# Nanobody design against a CpXC domain-containing protein from Bacteroidota

Target sequence: MKNNYLCPKCRAELKIKDYIIFSAETEKGIKGIILLSPKLGDYTIIHDDNFKYEEGEHIDFFCPVCRSSLAIPEVNKDLAEVIMIDEKNVEYKIVFSEIAGKKCTIKIKDQNIIEAFGEDADEYQNFWGVGPRY

Starting nanobody, numbered sequentially: DVQLVESGGGLVQAGGSLGLSCAASGTTIRGNFMGWYRQAPGKQREMVATSFDEDSTIYADSAKGRFTISRDNAKNTVYLQMNSLKPEDTAVYYCNYFKLLGGGTARNYWGQGTQVTVSS

The predicted pose of the binder on its target:
Amino acid sequence: MKNNYLCPKCRAELKIKDYIIFSAETEKGIKGIILLSPKLGDYTIIHDDNFKYEEGEHIDFFCPVCRSSLAIPEVNKDLAEVIMIDEKNVEYKIVFSEIAGKKCTIKIKDQNIIEAFGEDADEYQNFWGVGPRY
Amino acid sequence: DVQLVESGGGLVQAGGSLGLSCAASGTTIRGNFMGWYRQAPGKQREMVATSFDEDSTIYADSAKGRFTISRDNAKNTVYLQMNSLKPEDTAVYYCNYFKLLGGGTARNYWGQGTQVTVSS
Repeated sequence: MKNNYLCPKCRAELKIKDYIIFSAETEKGIKGIILLSPKLGDYTIIHDDNFKYEEGEHIDFFCPVCRSSLAIPEVNKDLAEVIMIDEKNVEYKIVFSEIAGKKCTIKIKDQNIIEAFGEDADEYQNFWGVGPRY
Repeated sequence: DVQLVESGGGLVQAGGSLGLSCAASGTTIRGNFMGWYRQAPGKQREMVATSFDEDSTIYADSAKGRFTISRDNAKNTVYLQMNSLKPEDTAVYYCNYFKLLGGGTARNYWGQGTQVTVSS
């Protein structure tokens, strides 16, 4: 994969090799590092064994560089976003669920849904049809 | 039994340079993340740079152009060369080792931290 991923706030590069690096915090206040796949639709999650959470739990995602929350509560309280730049330098918003176990990835350009991935994506697509295109 | 030994911190004048090192024992760092985070008083810990191999690195914007992360897998050591230091770089710098264990799991190790103080 040649796509890169940036923090929407500070634009720090978050991708290294086959991983996107985040700081994260569980509902119980457990802090740790989460690695996600840069391949859209791949829901592999890597975290340290002390970062314990239950399926259905809300996990807060943060940029490890600037510490900003990646949540987009103005759209949906359970969603987060990053910027993706493809190999042709086109920027997209990549939206994903902060709910452990949900498989939802939405690729957006110019406020239009370009692609949706994952079995839970239908749950959230209504927001993009209404929300970002005011 | 993984241990991280940091060295190289200290007091330096603004505009100066400082090199940090972190040696890992009880593990082989090849194929795992090693890097540096820092924490200034009253602030949260933040990533400065991390490395997966010689050609795969991430830098914070505040570090780009001034700091260089490098690694020597044969010595199990990661380095951070800091140039053009500023007073806002004053912080405790922590070595981080994020060891991939397979099966979607990892183990996170932190050094004790080394103080870097940049005087004006």

All structures and binding changes described here were computed, not measured.

## 1. Trial F52->K/F98->M/L100->V

In the starting binder, the first parent, F52 lay against target I16 and K17, F98 against I33, L35 and H47, and L100 against Y19. Predicted binding moved downward with these replacements. No reliable pose emerged. Changing three hydrophobic contacts at once may have removed too much packing.

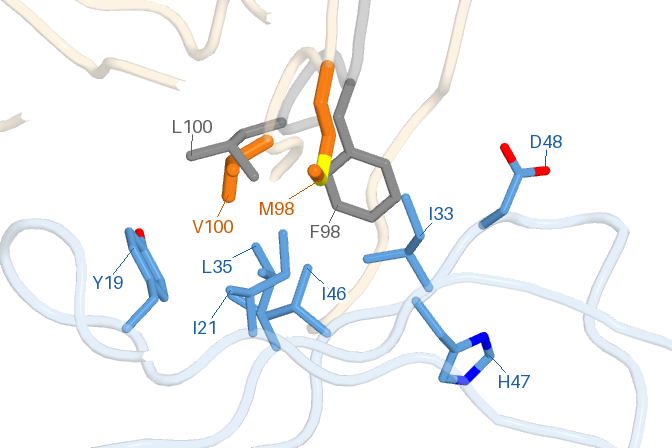
F98->M/L100->V near target Y19, I33, L35 and H47, with old side chains gray, new ones orange and target residues blue. Only one of the repeated predictions is pictured each time, with dashes for its possible hydrogen bonds; the text counts only contacts that most of the models share.

## 2. Trial A106->I/N108->Y

In the binder's CDR3, A106 formed backbone hydrogen bonds with target H47 and D49, and N108 touched D48. The variant's predicted affinity came out behind the parent's. Its placement was uncertain; a branched side chain at 106 might have disturbed the backbone pairing, though tyrosine could also have contributed.

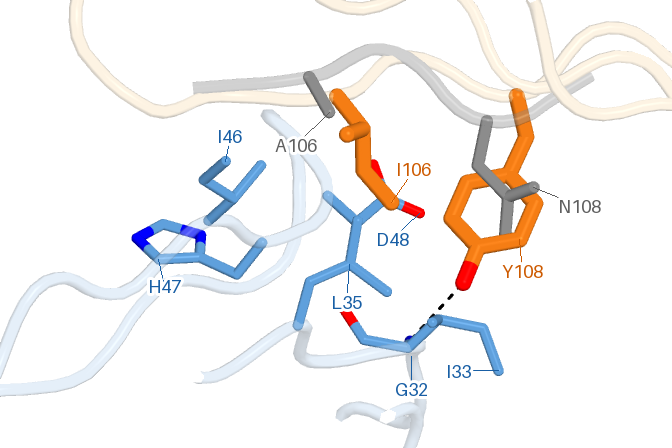
A106->I/N108->Y near target I33, H47 and D48.

## 3. Trial L100->F/N108->R

Binder L100 rested on target Y19, and N108 on D48. The variant was predicted to bind on par with the parent, which was retained. F100 additionally reached target L35 and I46, and R108 reached I33, but binder M47 lost its backbone hydrogen bond to target P64. Gains and losses may have cancelled.

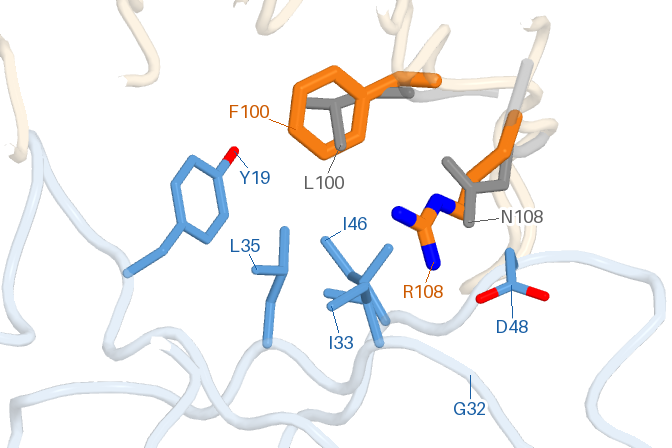
L100->F/N108->R near target Y19, L35, I46 and D48.

## 4. Trial F33->L/E54->D/N108->E

Binder F33, in CDR1, covered target I16, Y19, I21 and L35. E54 had no steady contact, and N108 touched D48. The predicted effect was strongly favorable, and this variant became the parent.

L33 kept only I16 and L35, and D54 remained free. E108 touched target I33 and D48 and hydrogen-bonded to D48 through its own backbone, despite their like charges. Binder F98 gained target I46, and R107 added a salt bridge to D48. Binder S56 traded contact with I16 for a hydrogen bond to the K17 backbone, while D53 lost its salt bridge to K17. The smaller leucine may have let CDR3 seat more closely, but no single replacement could be credited.

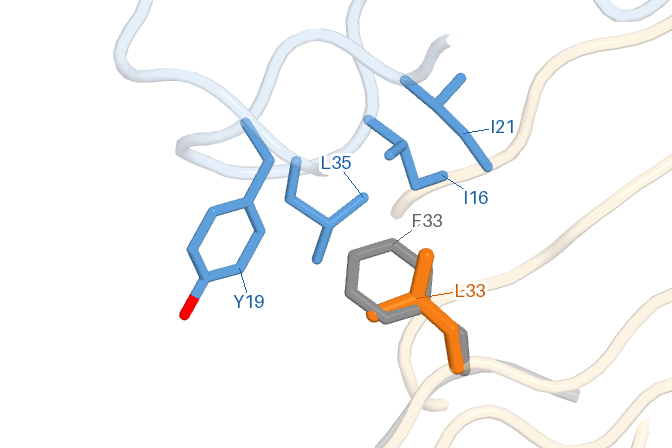
F33->L among target I16, Y19, I21 and L35.

## 5. Trial L33->P/S51->D/A106->P

Binder L33 contacted target I16 and L35, S51 grazed I16, and A106 paired with the H47 and D49 backbone. Predicted binding fell steeply. The pose changed: P33 touched only I16, D51 had no steady partner, and P106 lay against target I33, L35, I46 and H47. Proline lacks an amide hydrogen, so disrupted backbone pairing was one plausible cause.

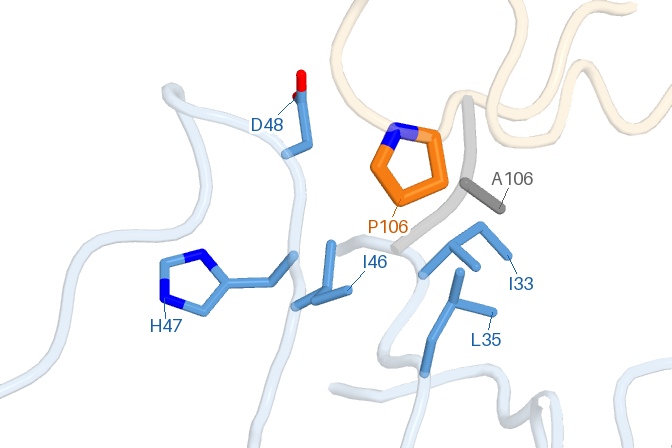
A106->P near target I33, L35, I46 and H47, with the old binder superimposed on the new pose.

## 6. Trial S56->N/T57->L/N96->G

Binder S56 touched target K17 and hydrogen-bonded to its backbone, while T57 brushed I16 and N96 brushed I33. Modelled affinity came out about even, leaving the parent in place. N56 preserved both interactions, L57 stayed marginal, and G96 had no steady contact. Binder W110 gained contact with target I33, and E108 bonded to that residue's backbone. Asparagine apparently could fill serine's polar role.

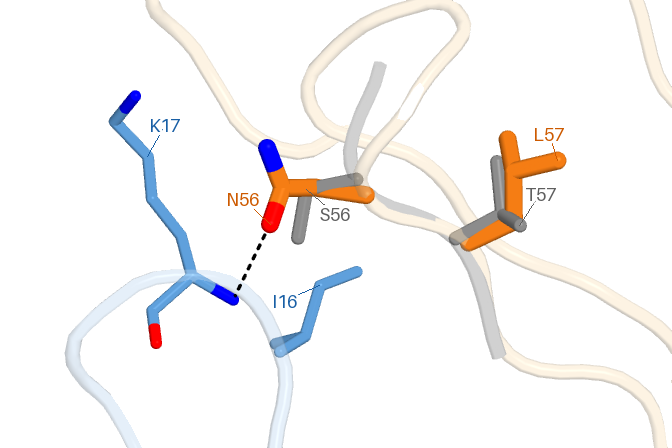
S56->N/T57->L beside target I16 and K17.

## 7. Trial T50->S/I58->V/A106->L

In CDR2, binder T50 skimmed target I16, and I58 packed against E13, L14 and I16; A106 made its backbone bonds. The variant was predicted to be a much poorer binder than the parent. It had no dependable pose. Valine may have underfilled the contact at 58, or leucine crowded the pairing at 106.

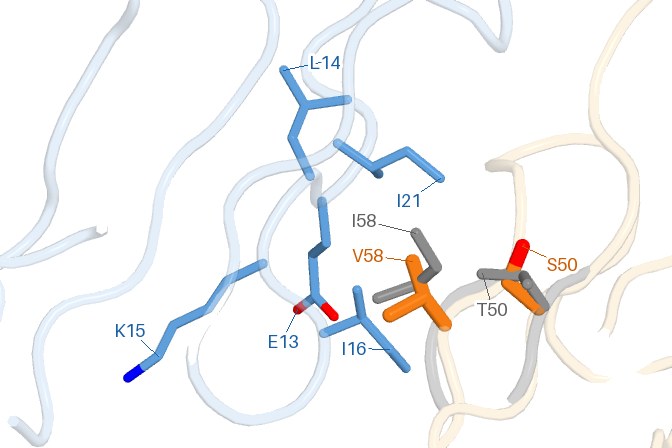
I58->V/T50->S near target E13, L14 and I16, with the variant superimposed on the parent's pose.

## 8. Trial L33->V/E108->K

Binder L33 lay against target I16 and L35, and E108 against I33 and D48. The computed effect was strongly unfavorable. No convincing complex formed, although lysine might have seemed a natural partner for D48. Positive charge alone was a doubtful explanation, since arginine had been tolerated at 108 in trial 3. Valine may have been too short at 33.

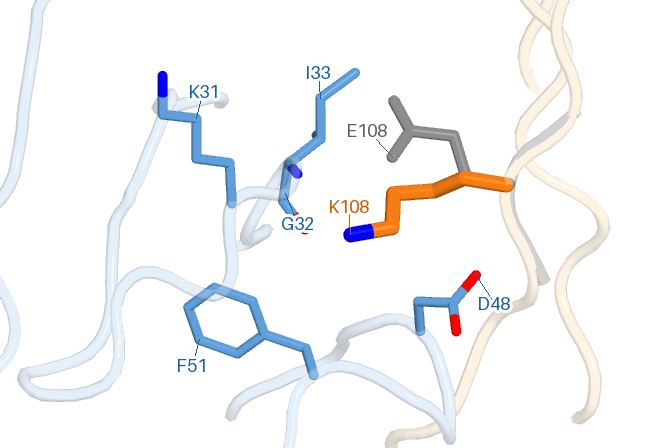
E108->K near target I33 and D48, with the variant superimposed on the parent's pose.

## 9. Trial F52->M/G104->L

Binder F52 contacted target I16 and K17, while G104 lightly touched I45, I46 and H47. Predicted binding hardly moved, and the parent stayed. M52 kept both partners and added Y19, L104 reached target T44, and binder D53 regained its salt bridge to K17. A flexible hydrophobic chain seemed an adequate substitute for the ring at 52.

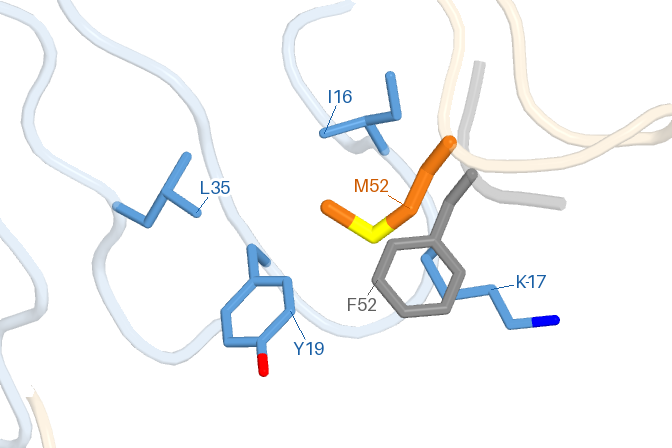
F52->M beside target I16, K17 and Y19.

## 10. Trial F98->S/R107->N

Binder F98 packed against target I33, L35, I46 and H47, and R107 formed salt bridges with D48 and D49. Predicted affinity came out far behind the parent's. The variant could not be placed reliably, probably because it gave up both a broad hydrophobic contact and the charge complementing two aspartates.

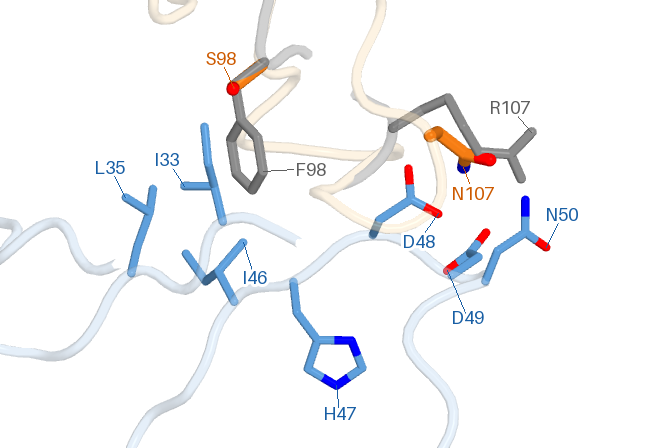
F98->S/R107->N near target I33, L35, D48 and D49, with the variant superimposed on the parent's pose.

## 11. Trial I58->W/F98->L

Binder I58 rested on target E13, L14 and I16, and F98 on the patch around I33 and L35. This variant was expected to bind much more poorly than the parent. Its pose was unresolved. Tryptophan may have been too bulky at 58, or leucine unable to match the ring's flat surface at 98.

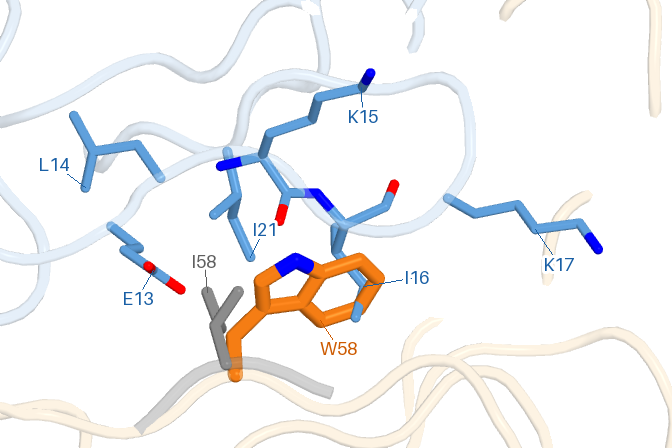
I58->W near target E13, L14 and I16, with the variant superimposed on the parent's pose.

## 12. Trial L33->R/F98->L

Binder L33 and F98 both touched target L35, from within a hydrophobic contact spanning target I16 to I46. The prediction was sharply unfavorable. No credible pose was found. Arginine presumably suited these nonpolar surroundings poorly, although F98->L, shared with the previous trial, could have explained both losses.

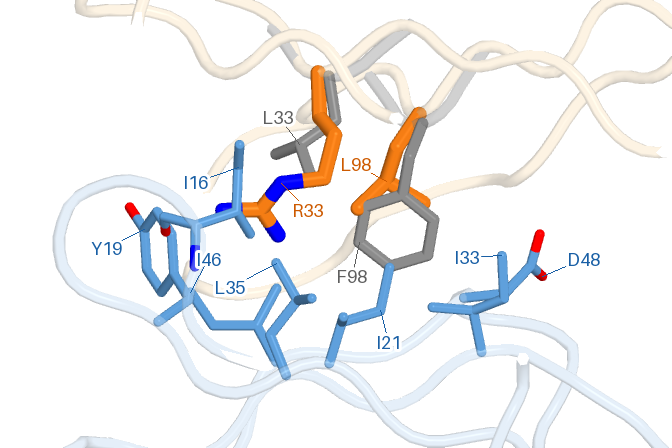
L33->R/F98->L near target I16, I33, L35 and I46, with the variant superimposed on the parent's pose.

## 13. Trial S51->N/R107->G

Binder S51 made only a glancing contact with target I16, whereas R107 bridged D48 and D49. Predicted binding went far downward. The binder's position became uncertain. Glycine could form no salt bridge and might have loosened the backbone beside A106, though an effect of N51 was not excluded.

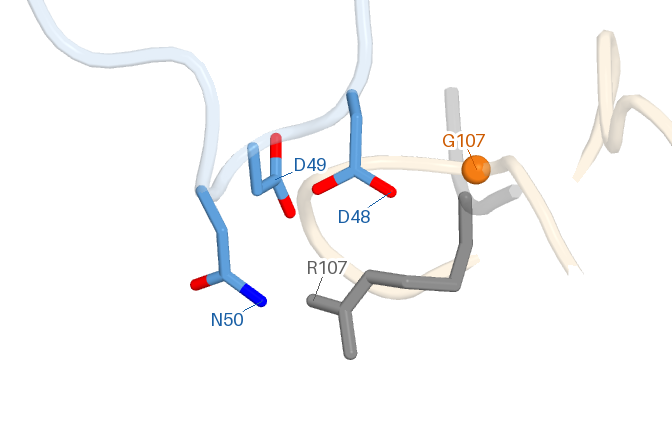
R107->G near target D48 and D49, with the variant superimposed on the parent's pose.

## 14. Trial R30->I/D55->G

Binder R30, in CDR1, had no steady contact, and D55, in CDR2, just reached target K17. Predicted affinity came out ahead, and the variant became the parent. Neither new residue touched the target consistently. Binder E108 gained a hydrogen bond to the target I33 backbone, while S56 stopped packing against K17. These shifts did not clearly explain the gain; glycine might have eased the CDR2 turn.

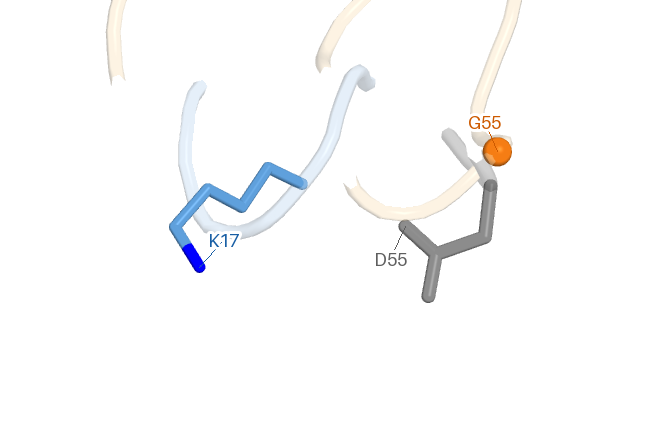
D55->G near target K17.

## 15. Trial S56->Y/E108->Y

Binder S56 hydrogen-bonded to the backbone of target K17, and E108 engaged target I33 and D48. The variant was predicted to be a far poorer binder than the parent. No trustworthy pose remained. Either ring might have been too bulky to preserve its predecessor's hydrogen bonds.

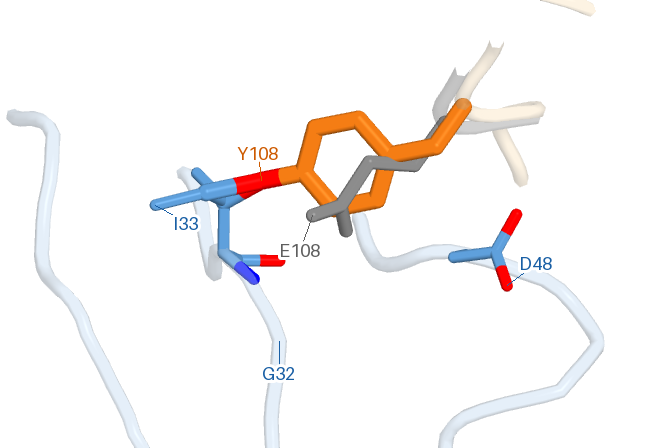
E108->Y near target G32, I33 and D48.

## The resulting design

The best design came from trial 14 and carried R30->I/F33->L/E54->D/D55->G/N108->E. It was predicted to bind far better than the start, with a confidently modelled interface.

Final sequence: DVQLVESGGGLVQAGGSLGLSCAASGTTIIGNLMGWYRQAPGKQREMVATSFDDGSTIYADSAKGRFTISRDNAKNTVYLQMNSLKPEDTAVYYCNYFKLLGGGTAREYWGQGTQVTVSS

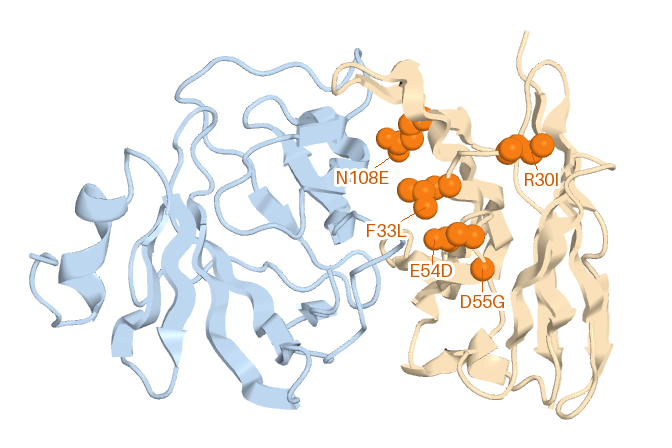
The final complex, with the target pale blue, the binder pale orange and side chains differing from the start as orange spheres.

## What the target wants from a binder

The predictions favored hydrophobic packing bordered by backbone hydrogen bonds and salt bridges. On the binder, this meant leucine at 33 against target I16 and L35, phenylalanine at 98 against I33, L35, I46 and H47, and isoleucine at 58 along E13 through I16. Hydrophobic alternatives were tolerated at 52 and 100, near target I16, K17 and Y19. Binder framework residues, never varied, also contributed: Y37 met target I33, Q44 met R67, and M47 met I21, P64 and V65.

At the polar edges, the predictions favored alanine at binder position 106 for pairing with the target H47 and D49 backbone, arginine at 107 for D48 and D49, glutamate at 108 for the I33 backbone, and serine or asparagine at 56 for the K17 backbone.

Choices to avoid were proline or larger side chains at 106, loss of F98 or R107, resizing of I58, proline, valine or arginine at 33, and tyrosine at 56 or 108. Because replacements always came in groups, each preference remained an inference.